User: The target is the cation-independent mannose-6-phosphate receptor (UniProt P08169).

Target sequence: LLCGVSDGKQRFDLSALARHSELEQNWEAVDGSQREAEKKHFFINICHRVLQTGQARGCPEDAAVCAVDKNGSKNLGRFISSPTREKGNIQLSYSDGDECGGGQKIITNITLMCKPGDLESAPVLTTSRADGCFYEFEWRTAAACVL

Starting antibody Fv: VH: QVQLVQSGAEVKKPGASVKVSCKAFGYTFTDYYLHWVRQAPGQGLEWVGWINPNSGRTNYAQKFKGRVTMTRDTSISTAYMELSRLRSDDTAVYYCAREEGYSYGFFDYWGQGTMVTVSS VL: DIQMTQSPSSVSASVGDRVTIACRASQSISSYLNWYQQRPGKAPQLLIYAASSLQSGVPSRFSGSGSGTDFTLTINSLQPEDFATYYCQQSYRFPYTFGGGTKLEIK

Modelled complex:
Amino acid sequence: LLCGVSDGKQRFDLSALARHSELEQNWEAVDGSQREAEKKHFFINICHRVLQTGQARGCPEDAAVCAVDKNGSKNLGRFISSPTREKGNIQLSYSDGDECGGGQKIITNITLMCKPGDLESAPVLTTSRADGCFYEFEWRTAAACVL
Amino acid sequence: QVQLVQSGAEVKKPGASVKVSCKAFGYTFTDYYLHWVRQAPGQGLEWVGWINPNSGRTNYAQKFKGRVTMTRDTSISTAYMELSRLRSDDTAVYYCAREEGYSYGFFDYWGQGTMVTVSS
Amino acid sequence: DIQMTQSPSSVSASVGDRVTIACRASQSISSYLNWYQQRPGKAPQLLIYAASSLQSGVPSRFSGSGSGTDFTLTINSLQPEDFATYYCQQSYRFPYTFGGGTKLEIK
């Protein structure tokens, strides 16, 4: 697996966003459309499983994105595919998450968009499908810029 | 009022098994993880593991894997911990404790404890 | 596993005294540190969570401080009911681990 993509002319490397050490923190997003007590918290890593520390300590071992709420934690997808180019942006598709009905497993897509000079931005939840089987985040970051 | 009520004391011989129950009152049983913590006489506290009552998933401390099984029956709001192949050093008070969901991992309510004595 | 070292293992004090109890983690645990009181023959009871947050119903003479690896429980103006054993517990990652305890005895 690679933490980058090349289209023959341009090269991209997302590894600056990867968190490997307990001294670091997972990236985090919150579904702010819900009451505080029912809010779903998302813990996200790039090209790596989430760190099982703090509020993410109970996340499934292989999750690259993990949702946590009052009912526990869920695997929202694993890092088992390399990033791809999608219409001028970079897409990470984390798949093979927890079961979500009808034999389906949860998939999470993260669309990373170049924003020069900003490595400390955060992913934003843009889609949470009603069946619980698909999530989408957008992330404007310098890490998504061409090398 | 939140309350956790445990089954009574048990005396067992080495090699036997024990199953301790913990019945929850006053809250939605499936909304909170339930942990088991033990305390040998005159000693400190030792974490055994947790069960998520909603899903039935468990996590055990390494030293108990293979000997402990945590289960629950959501219809009666009751959790169980079974410890097999008992040894004398399993003699302890076993507590169930409720953890606040995804918060800071603290045990806000504890059962009264169940003494398990393992002797020849 | 994260080791929690508590000191002192016991302390002798009088009603009205101020007592501090230290807890050190073998690695940073941020503020994921909780304090419990246990009276003889009873289950532990939560005093402080998240290093410094006082649990509902716990007297204000109890306070907690610290972050990272070093934490302190302080009891101001000891009362007779405060003579018990105190435990810290980290919840930063599994397995949860406890300090060895501090027995607070009347002088």
């Amino acid at each position: 697996l690679l933490c980058g993509v090349s289209d023959g002319k341009q090269r991209f490397d997302l590894s600056a966003l990867a968190r490997h050490s307990e001294l670091e923190q997972n990236w985090e997003a919150v579904d702010g459309s819900q009451r505080e007590a029912e809010k779903k918290h998302f813990f996200i890593n790039i090209c790596h499983r989430v760190l099982q520390t703090g509020q993410a300590r109970g996340c499934p071992e292989d999750a690259a994105v993990c949702a946590v709420d009052k009912n526990g934690s869920k695997n929202l997808g694993r890092f088992i595919s390399s990033p791809t180019r999608e219409k001028g942006n970079i897409q990470l598709s984390y798949s093979d998450g927890d079961e979500c009905g009808g034999g389906q497993k949860i998939i999470t897509n993260i669309t990373l968009m170049c924003k020069p000079g900003d490595l400390e931005s955060a992913p934003v939840l843009t889609t949470s499908r009603a069946d619980g089987c698909f999530y989408e985040f957008e992330w404007r970051t310098a890490a998504a810029c061409v090398l | 009022q939140v309350q956790l009520v445990q089954s009574g004391a048990e005396v067992k011989k080495p090699g036997a098994s024990v199953k301790v129950s913990c019945k929850a009152f006053g809250y939605t049983f499936t909304d909170y993880y339930l942990h088991w913590v033990r305390q040998a006489p005159g000693q400190g506290l030792e974490w055994v593991g947790w069960i998520n009552p909603n899903s039935g998933r468990t996590n055990y401390a390494q030293k108990f894997k293979g000997r402990v099984t945590m289960t629950r029956d959501t219809s009666i709001s009751t959790a169980y911990m079974e410890l097999s192949r008992l040894r004398s050093d399993d003699t302890a008070v076993y507590y169930c404790a409720r953890e606040e969901g995804y918060s800071y991992g603290f045990f806000d309510y504890w059962g009264q404890g169940t003494m398990v004595t393992v002797s020849s | 596993d994260i080791q929690m070292t508590q000191s002192p293992s016991s302390v002798s004090a009088s009603v009205g005294d101020r007592v501090t109890i230290a807890c050190r983690a073998s690695q940073s645990i941020s503020s994921y540190l909780n304090w419990y009181q246990q009276r003889p023959g009873k289950a532990p009871q939560l005093l402080i969570y998240a290093a410094s947050s006082l649990q509902s119903g716990v007297p204000s003479r109890f306070s907690g401080s610290g972050s990272g690896t070093d934490f302190t429980l302080t009891i101001n103006s000891l009362q007779p009911e405060d003579f018990a054993t105190y435990y810290c517990q980290q919840s930063y990652r599994f397995p949860y681990t406890f300090g060895g305890g501090t027995k607070l005895e009347i002088k």

Reply: Every structure and binding outcome here is a computed prediction, not a measurement.

User: Numbering each chain sequentially, with H: for heavy, L: for light and no prefix for the target, is the candidate with H:R57G, H:E99D and L:F94I a stronger or weaker binder than the start?

Reply: Far weaker, by prediction. Originally H:E99 forms a salt bridge with target R57, L:F94 rests against that same arginine, and H:R57 has no lasting contact. The candidate cannot be placed reliably, so its contacts are unknown. The start remains the reference, meaning the best design so far.

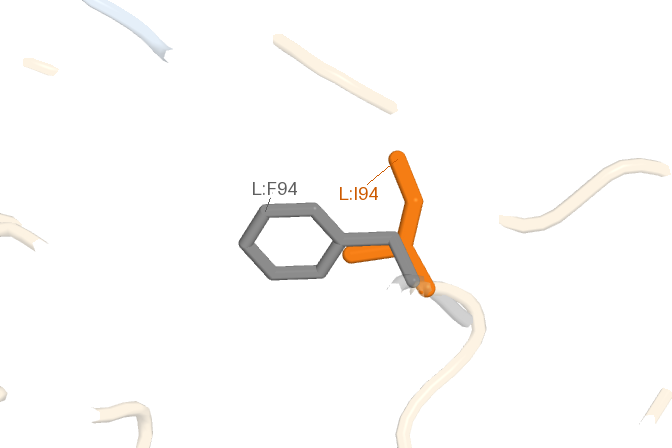
L:F94I with the old binder overlaid on the new pose, old side chain gray and new orange; target residues, otherwise blue, are too distant to appear. Dashes in these pictures mark polar contacts in a single prediction; the text follows the consensus of the predictions, so the two can differ.

User: Would just H:R57G and H:E99D hurt binding?

Reply: Yes, they are predicted to hurt badly. Even with L:F94 retained, no reliable pose emerges. The shorter aspartate may fail to reach target R57, though this pair does not isolate it.

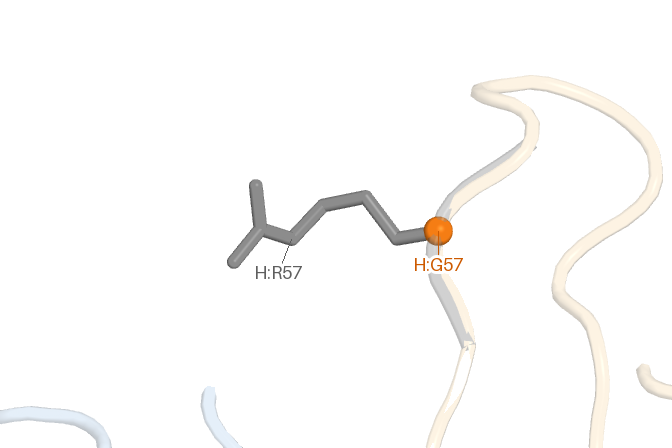
H:R57G with the old binder overlaid on the new pose and no target residue nearby.

User: Would a candidate with H:G101W and L:S28Y bind less well than the reference?

Reply: No, it is predicted to bind far better, and becomes the reference. Neither original residue makes a steady contact. Now H:W101 in CDR-H3 lies against A37, H41, V68, D69 and K70, while L:Y28 in CDR-L1 meets L23. Hydrogen bonds to N71 and Q55 appear elsewhere. Both rings plausibly bury unused surface, but their contributions cannot be separated.

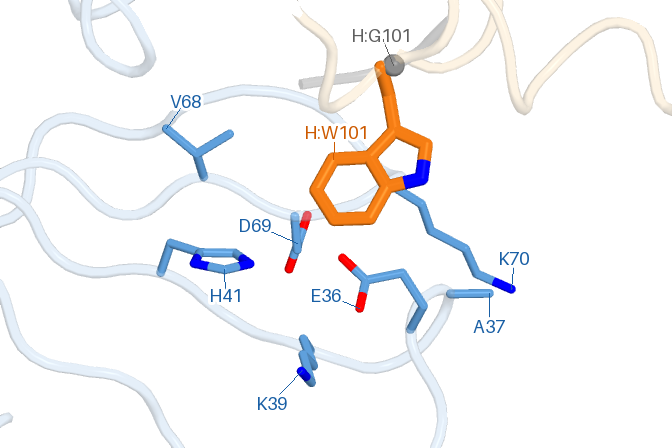
H:G101W among target A37, H41, V68, D69 and K70.

User: Do H:N59R, L:S30R and L:R93K make binding stronger or weaker?

Reply: Neither, the prediction is about level, so the reference stays. H:R59 only grazes the target's R57–C59 stretch, L:R30 gains a hydrogen bond and packing with Q25, and L:K93 preserves the salt bridge to E22. Added contacts need not bring a net gain.

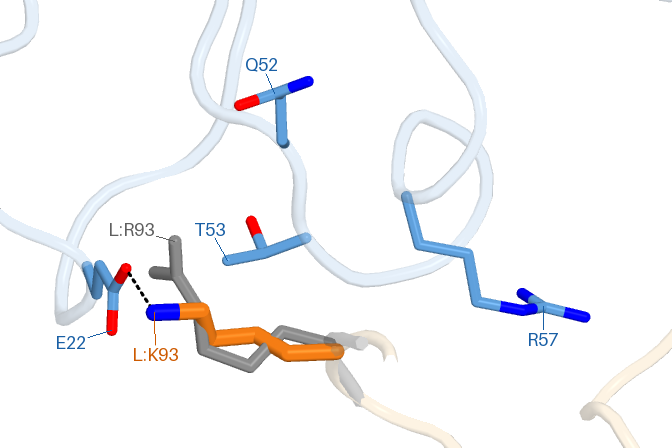
L:R93K near target E22, Q52, T53 and R57.

User: Would H:E100P with L:F94I hurt?

Reply: No, likely no real effect in the model, and neither is kept. H:100 makes no stable contact either way. In CDR-L3, isoleucine retains target R57 but gives up G58, which H:W50 picks up, perhaps compensating.

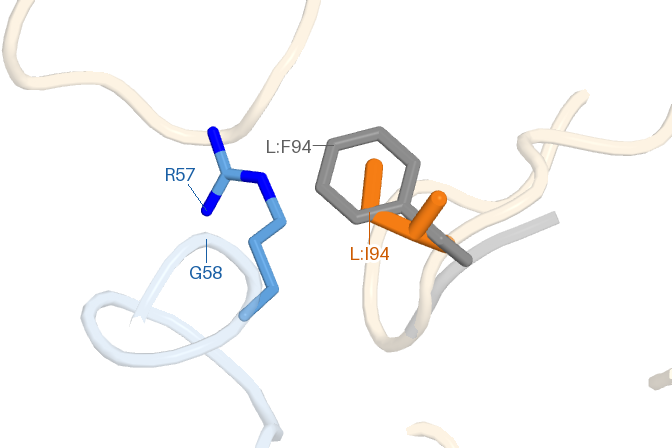
L:F94I beside target R57 and G58.

User: Would the H:R57G, H:N59R candidate bind less well?

Reply: No, it is expected to bind about as well, leaving the reference unchanged. In CDR-H2, glycine removes a salt bridge that H:R57 makes with D98 in this reference, while H:R59 merely brushes the target. Tolerance of H:R57G here points to H:E99D as the likelier cause of the earlier collapse.

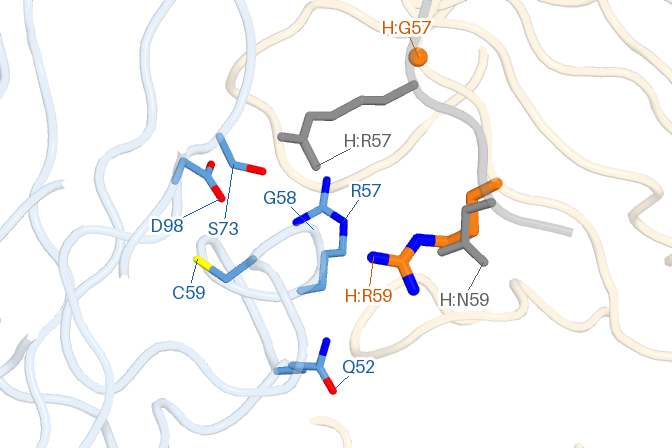
H:N59R and H:R57G with target Q52, R57, G58, C59 and D98.

User: Is a candidate combining H:R57G, H:N59R, H:K65Q and L:S30R stronger or weaker?

Reply: Slightly stronger in the prediction, and all four edits carry forward. The D98 bridge goes again, H:R59 skims the surface, and framework position H:65 has no steady contact before or after. L:R30 reaches Q25, which serine did not. That hydrogen bond may help, but it appeared earlier without a gain, so the benefit may depend on the combination.

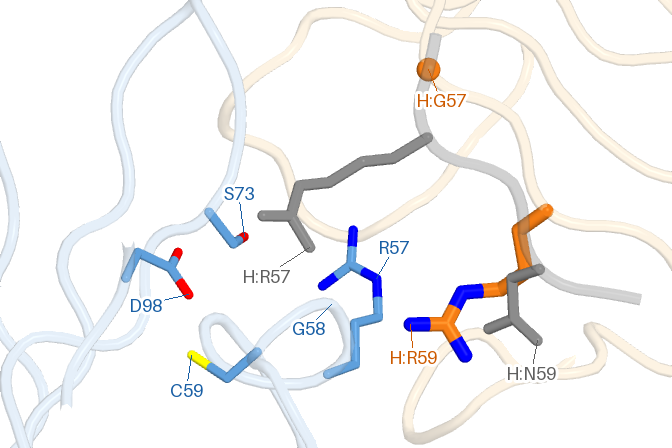
H:R57G and H:N59R with target R57, G58, C59, S73 and D98.

User: Would H:Y109S, L:R30Y and L:F94I weaken the grip?

Reply: No, little change is predicted, and the reference holds. Neither residue at H:109 engages the target. L:Y30 still leans on Q25 but hydrogen-bonds to the L23 backbone instead, and L:I94 maintains contact with target R57. These look like even exchanges.

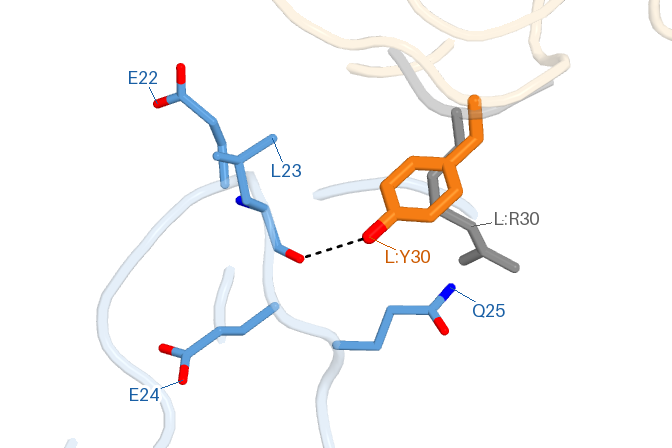
L:R30Y beside target E22, L23, E24 and Q25.

User: Would the H:S103Q candidate bind less well?

Reply: Yes, far less well by prediction. This CDR-H3 serine uses its backbone to hydrogen-bond with target Q55 and R57. Glutamine keeps the R57 bond but only presses against Q55, and H:W101 loses V68 and D69. The longer side chain probably pushes the loop out of its seat.

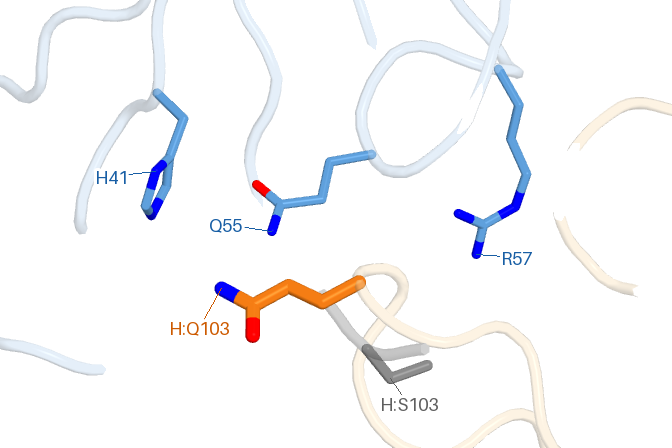
H:S103Q near target H41, Q55 and R57.

User: Is the L:R24Q candidate stronger or weaker?

Reply: Neither, it is modelled as on par and is not kept. This CDR-L1 position has no lasting target contact with either side chain, which probably explains why its charge matters little.

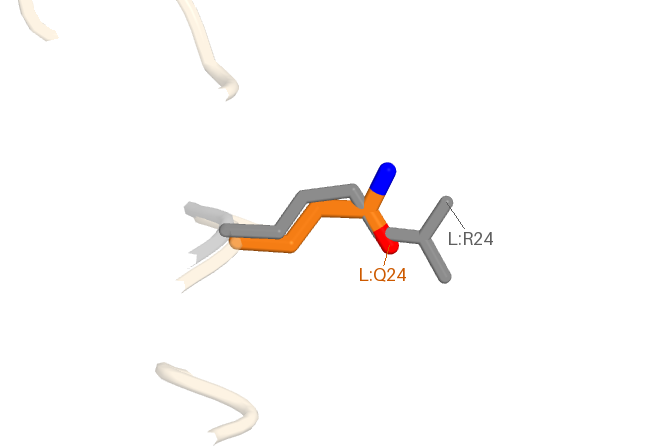
L:R24Q, with no target residue close enough to show.

User: Would L:R93K with L:F94I hurt binding?

Reply: No, no real effect is expected, so the reference stands. L:R93 only grazes the target in this reference, whereas lysine forms a salt bridge with E22 and touches T53. L:I94 replaces phenylalanine against target R57. Losses elsewhere, including L:Y32 packing against Q55, may offset the gains.

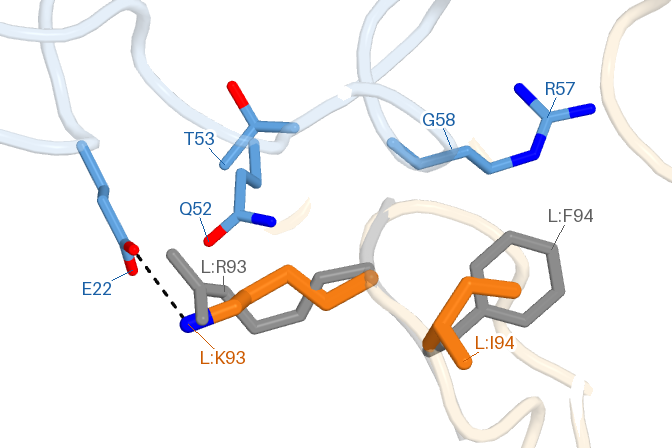
L:R93K and L:F94I with target E22, T53, R57 and G58.

User: Would L:Y28W together with L:R93K and L:F94I bind less well?

Reply: No, slightly better by prediction, making this the reference. The CDR-L3 edits make the same contacts as in the previous candidate, so the difference points to L:Y28W. Tryptophan covers E22 and L23 just as tyrosine does, and its larger ring may bury them more fully.

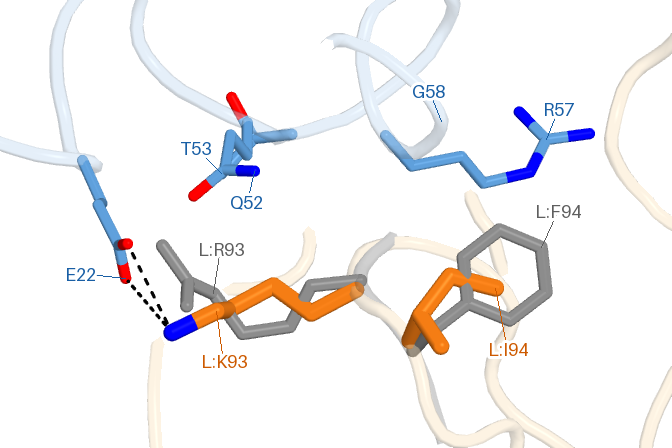
L:R93K and L:F94I near target E22, Q52, T53, R57 and G58.

User: Is the L:Y92L candidate stronger or weaker?

Reply: Weaker, the prediction says, and it is dropped. Leucine preserves the T53 contact and the backbone-to-backbone bond with G54, but loses tyrosine's packing against G54 and its hydrogen bond to the E22 backbone. This CDR-L3 site seems to use both ring and hydroxyl.

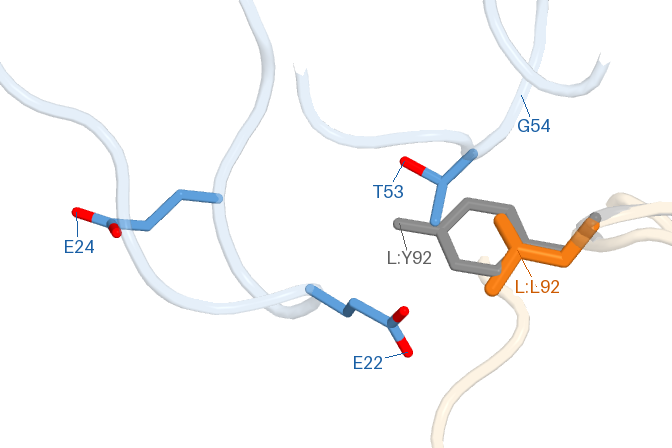
L:Y92L among target E22, E24, T53 and G54.

User: Would H:D31Q and L:W28M hurt?

Reply: Yes, they are predicted to hurt, and neither is kept. In CDR-H1, neutral glutamine reduces the salt bridge with K70 to a glancing touch. Methionine at L:28 holds L23 but loses E22. Either loss could be responsible.

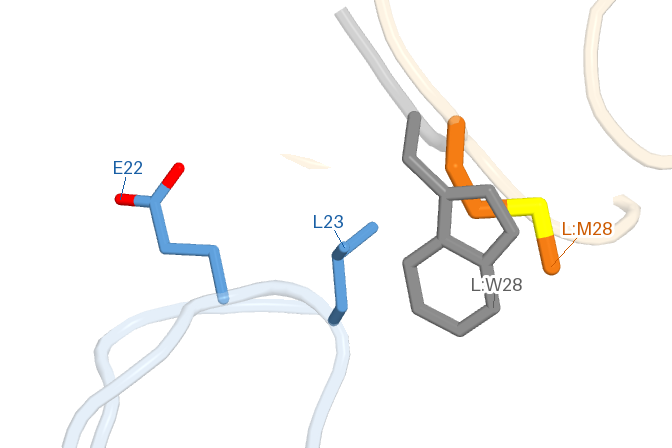
L:W28M beside target E22 and L23.

User: Which design is best overall?

Reply: The one carrying H:R57G, H:N59R, H:K65Q, H:G101W, L:S28W, L:S30R, L:R93K and L:F94I, predicted to bind far better than the start.

Final sequence: VH: QVQLVQSGAEVKKPGASVKVSCKAFGYTFTDYYLHWVRQAPGQGLEWVGWINPNSGGTRYAQKFQGRVTMTRDTSISTAYMELSRLRSDDTAVYYCAREEWYSYGFFDYWGQGTMVTVSS VL: DIQMTQSPSSVSASVGDRVTIACRASQWIRSYLNWYQQRPGKAPQLLIYAASSLQSGVPSRFSGSGSGTDFTLTINSLQPEDFATYYCQQSYKIPYTFGGGTKLEIK

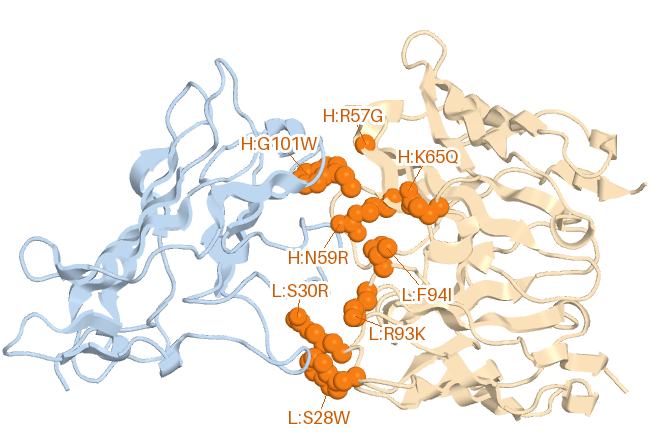
The final complex, target pale blue and binder pale orange, with changed side chains as orange spheres.

User: What does this target want from a binder?

Reply: The predictions favor surrounding target R57 with a glutamate at H:99, hydrogen bonds from L:Y96 and the L:S91 backbone, and hydrophobic phenylalanine or isoleucine at L:94. They favor large aromatics at H:101, against H41 and V68–K70, and at L:28, over E22 and L23. Tyrosine suits L:92, and small serine suits H:103. An acid at H:31 facing K70 and a base at L:93 near E22 fit the target's charges, though their separate value is less certain.

They argue against glutamine's bulk at H:103, leucine at L:92, pairing H:D31Q with L:W28M and, probably, shortening H:E99.